Interviewer: The target is a DUF2384 domain-containing protein from Alphaproteobacteria: MEQKEIERSFARLFSSEDGKKVLAWLQVMTFQRVQGAGTPEDQLRYMEGQRAMVATILRLIDRGRKG

The starting binder is a nanobody: EVQLVESGGGVVQPGGSLRLSCAASGFTLDDYWMYWYRQAAGIERELIASIGDSDSIFYVDSVKGRFTISRDNSENTMYLQMNSLRAEDTGLYYCARLGYDDDDDDVFGPAFDMYWGQGTLVTVSS

Where do they meet?

Designer: Mostly along target helices, where hydrophobic Leu23, Phe31 and Leu58 accompany basic Arg59, Arg63, Arg65 and Lys66. Numbering is sequential along each chain, not by antibody convention. Every structure and binding outcome here is a computational prediction, not a measurement.

Interviewer: How does predicted affinity respond to the binder mutations Leu98→Val and Gly109→Ile?

Designer: It holds steady. In CDR3, Leu98 rests against target Phe31 and Leu58, while Gly109 grazes target Thr56. The variant's placement is too uncertain to explain the tie.

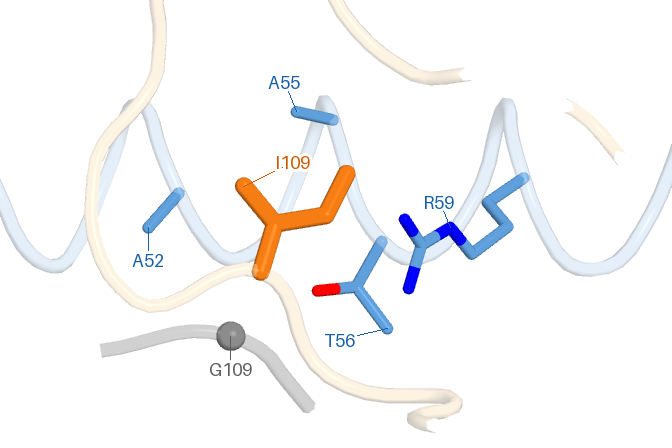
Gly109→Ile (old in gray, new in orange), with target Ala52, Ala55, Thr56 and Arg59 in blue. In every panel, a dashed line is a polar contact in that particular model; the description keeps to bonds found in a majority of the models.

Interviewer: Would Leu98→Asp, Tyr100→Trp and Asp106→Ile outcompete the baseline, our best design so far?

Designer: No, plausibly they would lose. This CDR3 step puts charge at a hydrophobic contact and removes the hydroxyl that can bond to target Asp62. Either could hurt, but the new contacts are unresolved.

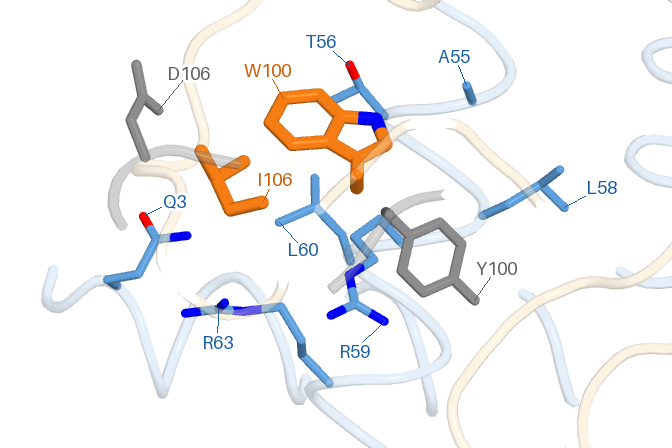
Tyr100→Trp and Asp106→Ile, with target Leu58, Arg59 and Arg63.

Interviewer: What is the impact of Tyr35→Lys, Tyr100→Glu and Gly109→Ser on modelled binding?

Designer: Negative, most likely. CDR1's Tyr35 hydrogen-bonds to target Gln27 and meets target Phe31, while Tyr100 lies against target Arg59. Losing both rings may cost packing, though no reliable structure confirms it.

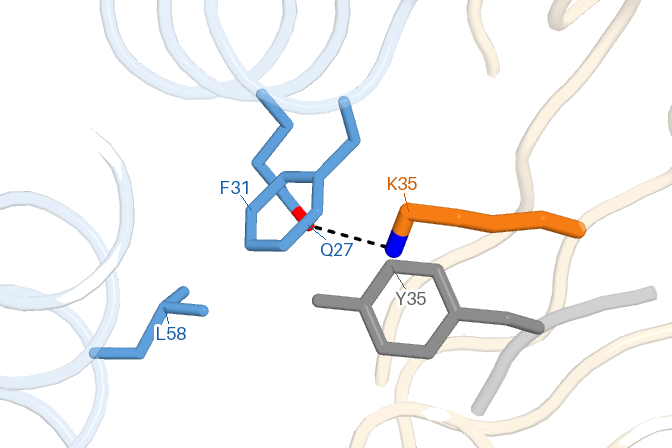
Tyr35→Lys, with target Gln27, Phe31 and Leu58.

Interviewer: With Asp102→Thr and Gly109→Pro, would the binder hold on more firmly?

Designer: No, the predicted grip is about as before. Thr102 gives up CDR3's salt bridge to target Lys66, which seems dispensable here. Proline, like glycine, only brushes target Thr56.

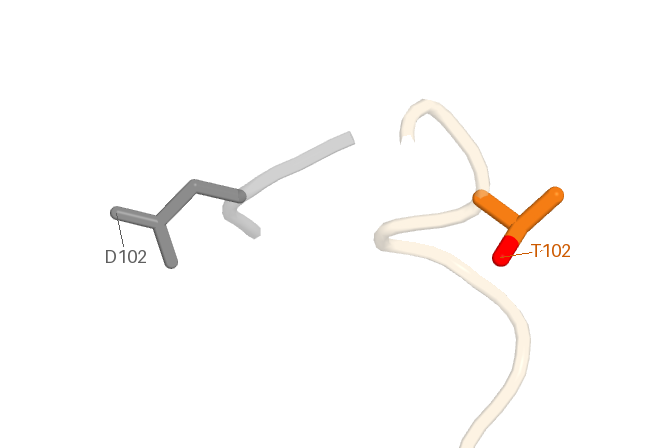
Asp102→Thr, with the old binder laid onto the new pose.

Interviewer: Should we expect improvement from Ser54→Gln, Leu98→Asn and Met114→Leu?

Designer: No, expect no meaningful change. CDR2's Gln54 reaches target Lys20, but polar Asn98 sheds the leucine's packing, and CDR3's Leu114 loses a faint contact with target Phe31. Gains and losses may cancel.

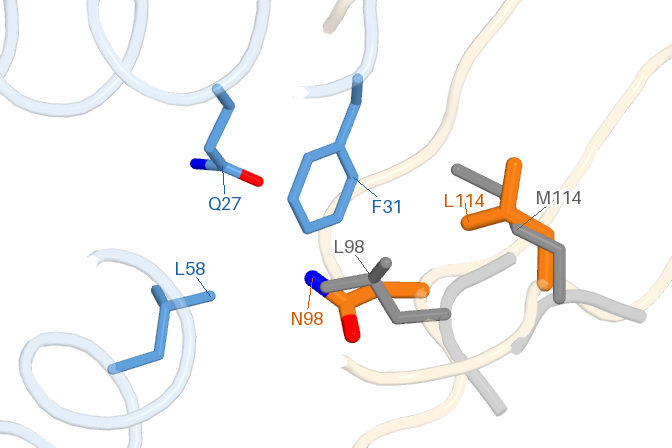
Leu98→Asn and Met114→Leu, with target Gln27, Phe31 and Leu58, the old binder laid onto the new pose.

Interviewer: Would switching to Ser50→Asn, Asp102→Gln and Val107→Gln improve our hit?

Designer: No, it is predicted to be a lateral change. CDR2's Asn50 bonds to target Gln27, and Gln102 trades its salt bridge for hydrogen bonds to target Asp62 and Lys66. Perhaps offsetting this, CDR3 loses Val107's contacts with target Arg59, Leu60 and Arg63, along with Phe108's packing.

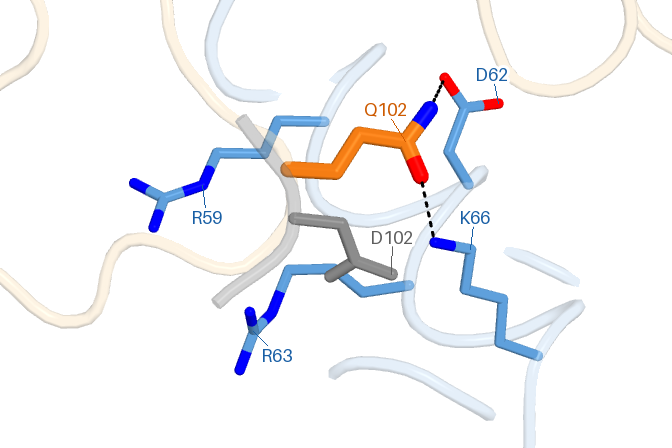
Asp102→Gln, with target Asp62, Arg63 and Lys66.

Interviewer: What happens to predicted affinity with Trp33→Tyr, Asp53→Arg and Val107→Trp?

Designer: It falls. CDR2's Asp53 pairs with target Arg65, so arginine there may be repelled. A smaller ring at 33 or extra bulk at 107 could also contribute; the variant's geometry is uncertain.

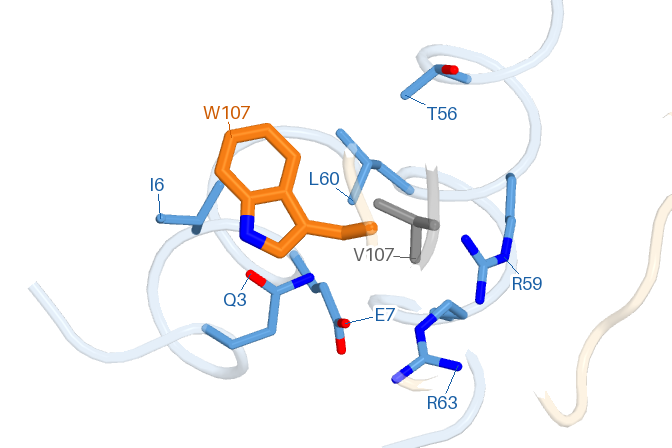
Val107→Trp, with target Arg59, Leu60 and Arg63.

Interviewer: Would Trp33→Phe, Phe58→Leu and Gly109→Ile outcompete the baseline?

Designer: Yes, plausibly, and all three carry forward. CDR1's Phe33 keeps target Leu23 and Leu58 while exchanging target Gln27 for Ile61 and Asp62. The binder's own Leu58, in CDR2, keeps target Ala24 and Val28 and picks up that Gln27. Ile109 now covers target Ala55, Thr56 and Arg59, where glycine offers no side chain. Better hydrophobic fit is a reasonable inference, though no mutation earns the credit alone.

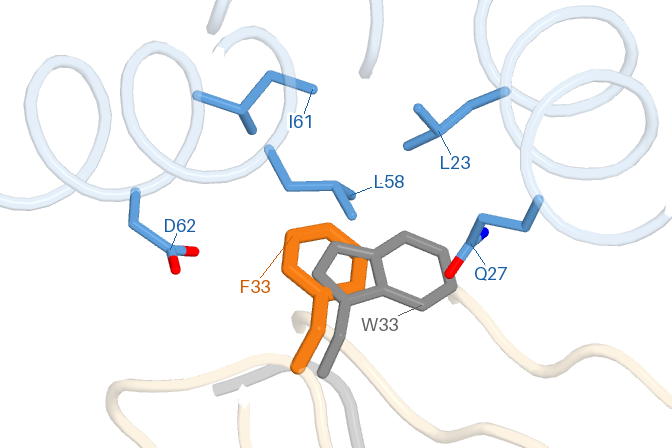
Trp33→Phe, with target Leu23, Leu58, Ile61 and Asp62.

Interviewer: How do Tyr35→Gln, Ser50→Gln and Asp53→Trp affect modelled binding?

Designer: Very negatively, most likely. The binder loses its ring against target Gln27 and Phe31 and its acid beside target Arg65. Without a dependable new structure, these remain suspected causes.

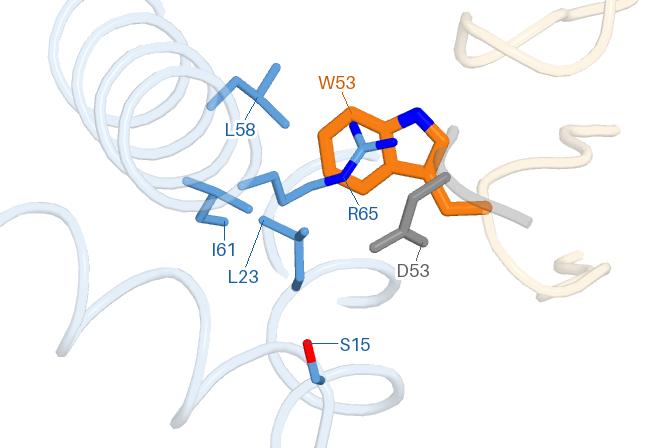
Asp53→Trp, with target Leu23, Ile61 and Arg65.

Interviewer: Would Ser56→Tyr and Ala111→Gly give a firmer hold?

Designer: No, the computed hold is about the same. Unlike serine, CDR2's Tyr56 reaches target Lys20 and Leu23 and bonds to target Gln27. Position 111 still skims target Ala52. Framework Glu46 loses its salt bridge to target Arg33, possibly cancelling the gain.

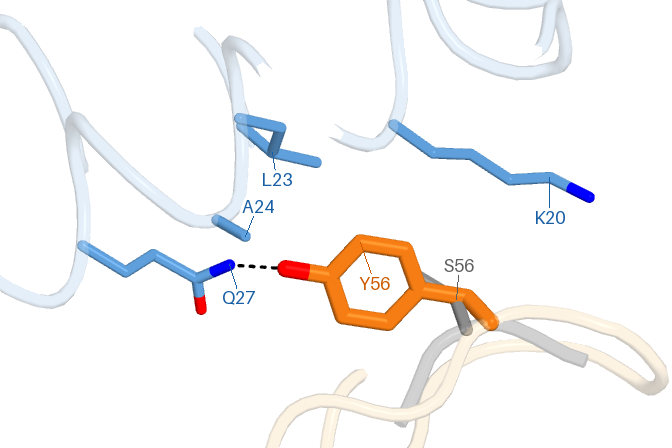
Ser56→Tyr, with target Lys20, Leu23 and Gln27.

Interviewer: If we pair Ser56→Tyr with Leu98→Val, should the binder improve?

Designer: Yes, improvement is expected, and both join the baseline. Here Tyr56 nestles among target Phe14, Lys20, Leu23, Ile61 and Arg65, bonding to the backbone of target Ser15, while the shorter Val98 loses packing. Each mutation also appears in a neutral step, so context seems to matter, perhaps through where the ring settles.

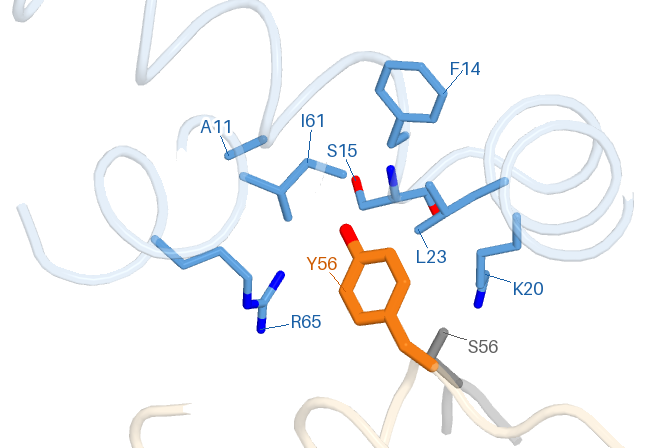
Ser56→Tyr, with target Phe14, Ser15, Leu23 and Ile61.

Interviewer: Would adopting Tyr35→Ala, Asp53→Asn and Tyr56→Gly improve our hit?

Designer: No, a large setback is predicted. This step strips two interface rings and the charge that pairs with target Arg65. The variant cannot be placed reliably, and the losses cannot be separated.

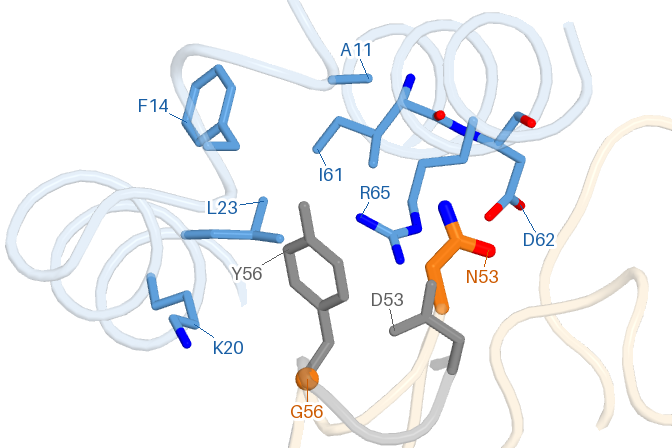
Tyr56→Gly and Asp53→Asn laid onto the earlier pose, with target Phe14, Leu23 and Arg65.

Interviewer: Describe the change in predicted affinity from Phe108→Tyr and Phe112→Tyr.

Designer: It falls. In CDR3, position 108 lets go of target Met53 and Thr56, and 112 leaves target Phe31 and Ala55 while gaining target Glu48. The added hydroxyls may suit these largely nonpolar contacts poorly.

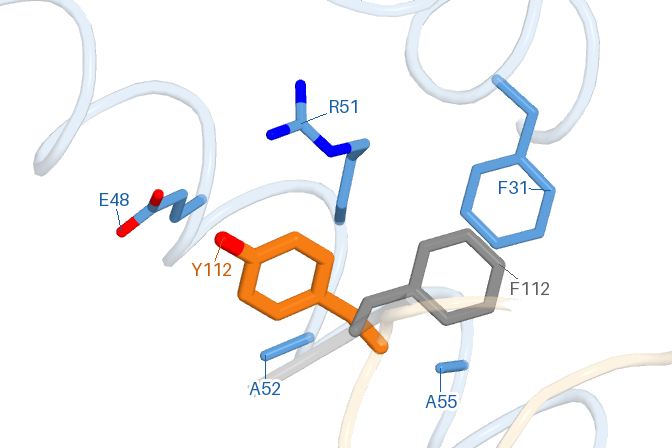
Phe112→Tyr, with target Phe31, Glu48 and Ala55.

Interviewer: Would Leu58→Phe with Phe112→Val beat the baseline?

Designer: No, plausibly it would lose. Binder Phe58 drops the contact with target Gln27. Val112 retains target Arg51 and Ala52 but appears too short to reach target Phe31 and Ala55.

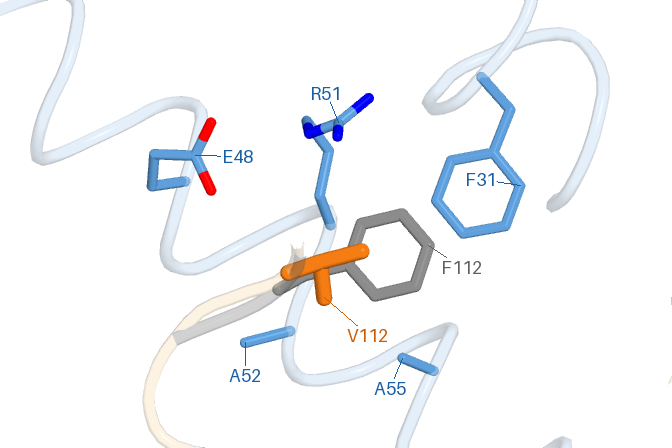
Phe112→Val, with target Phe31, Arg51, Ala52 and Ala55.

Interviewer: What impact do Asp31→Asn and Tyr100→Ile have on computed binding?

Designer: Negative, most likely. CDR1's Asn31 still touches target Lys66 but loses the backbone hydrogen bond. Ile100 keeps only packing against target Arg59, giving up target Ala55, Leu58 and Asp62, presumably for lack of tyrosine's reach and hydroxyl.

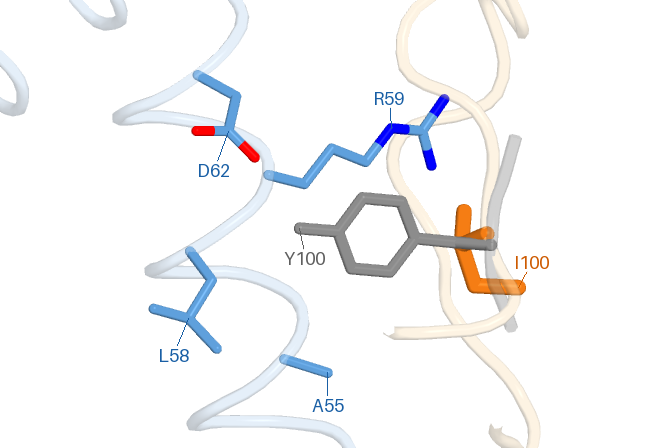
Tyr100→Ile, with target Ala55, Leu58, Arg59 and Asp62.

Interviewer: With Asp30→Ser, Ser54→Pro and Gly99→Lys, would the binder hold on more firmly?

Designer: Yes, far more firmly by prediction, making this the baseline. None of the old residues has a stable contact. CDR1's Ser30 gains a backbone hydrogen bond with target Arg65, as does binder Asp53, and Val98 now meets target Phe31. Pro54 only grazes that arginine, and CDR3's Lys99 makes no lasting contact. Adding proline and removing glycine might stiffen the loops, but contacts alone hardly explain so large a gain.

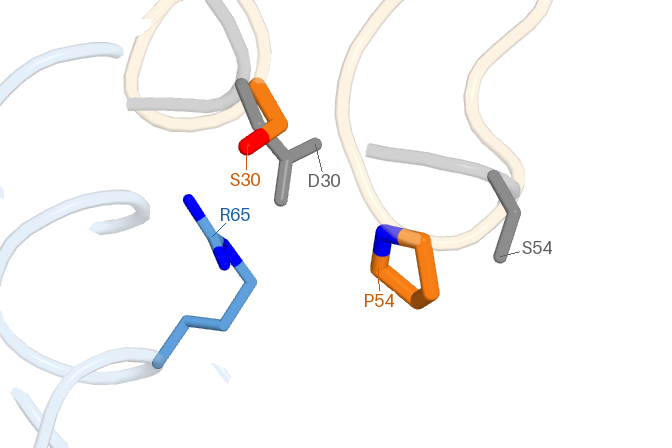
Asp30→Ser and Ser54→Pro, with target Arg65.

Interviewer: Should we expect Asp31→Arg and Asp106→Asn to help?

Designer: No, expect no meaningful change. Both keep their backbone hydrogen bonds, with target Lys66 and Arg59 respectively, which may explain the tolerance. Binder Ser30 loses its bond to target Arg65.

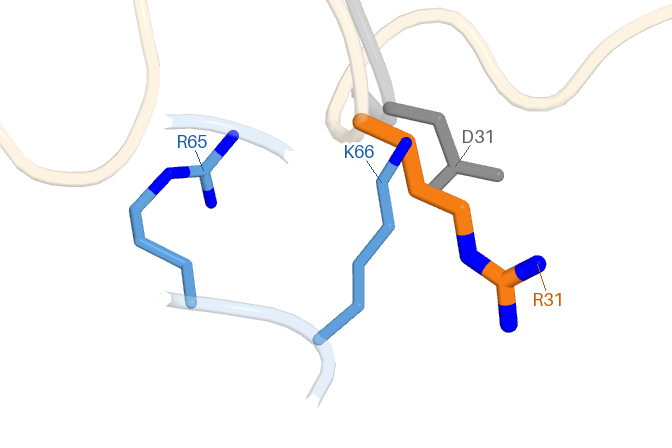
Asp31→Arg, with target Arg65 and Lys66.

Interviewer: Which design comes out best overall?

Designer: The one combining Asp30→Ser, Trp33→Phe, Ser54→Pro, Ser56→Tyr, Phe58→Leu, Leu98→Val, Gly99→Lys and Gly109→Ile. It is predicted to be far better than the start, with a confidently modelled interface: EVQLVESGGGVVQPGGSLRLSCAASGFTLSDYFMYWYRQAAGIERELIASIGDPDYILYVDSVKGRFTISRDNSENTMYLQMNSLRAEDTGLYYCARVKYDDDDDDVFIPAFDMYWGQGTLVTVSS

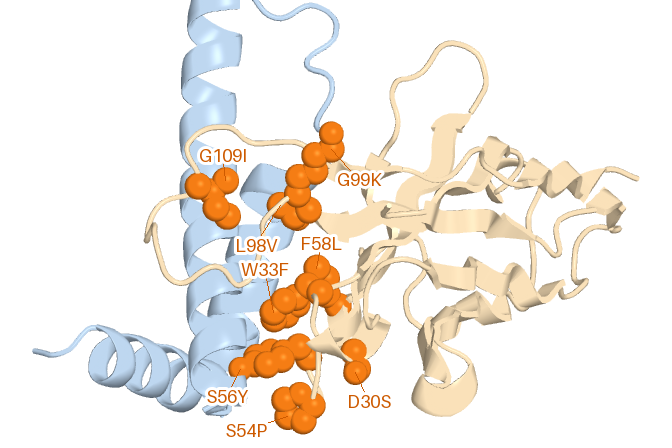
The final complex, target pale blue and binder pale orange, with side chains that differ from the start as orange spheres.

Interviewer: What does this target want from a binder?

Designer: The predictions favor well-fitted hydrophobic side chains along its helices. On the binder, that means Phe33, Leu58, Phe108, Ile109 and Phe112, plus tyrosines at 35, 56 and 100 that both pack and hydrogen-bond. They also favor an acid at 53 facing target Arg65, and Ser30, Pro54 and Lys99 as a set. The acids at 31, 102 and 106 look replaceable despite their basic neighbors.

They disfavor variants that strip those tyrosines, replace Asp53, shrink Phe112 or add hydroxyls at 108 and 112. Since the mutations come in groups, each preference is an inference, and a new contact is worth weighing against what the rest of the interface loses.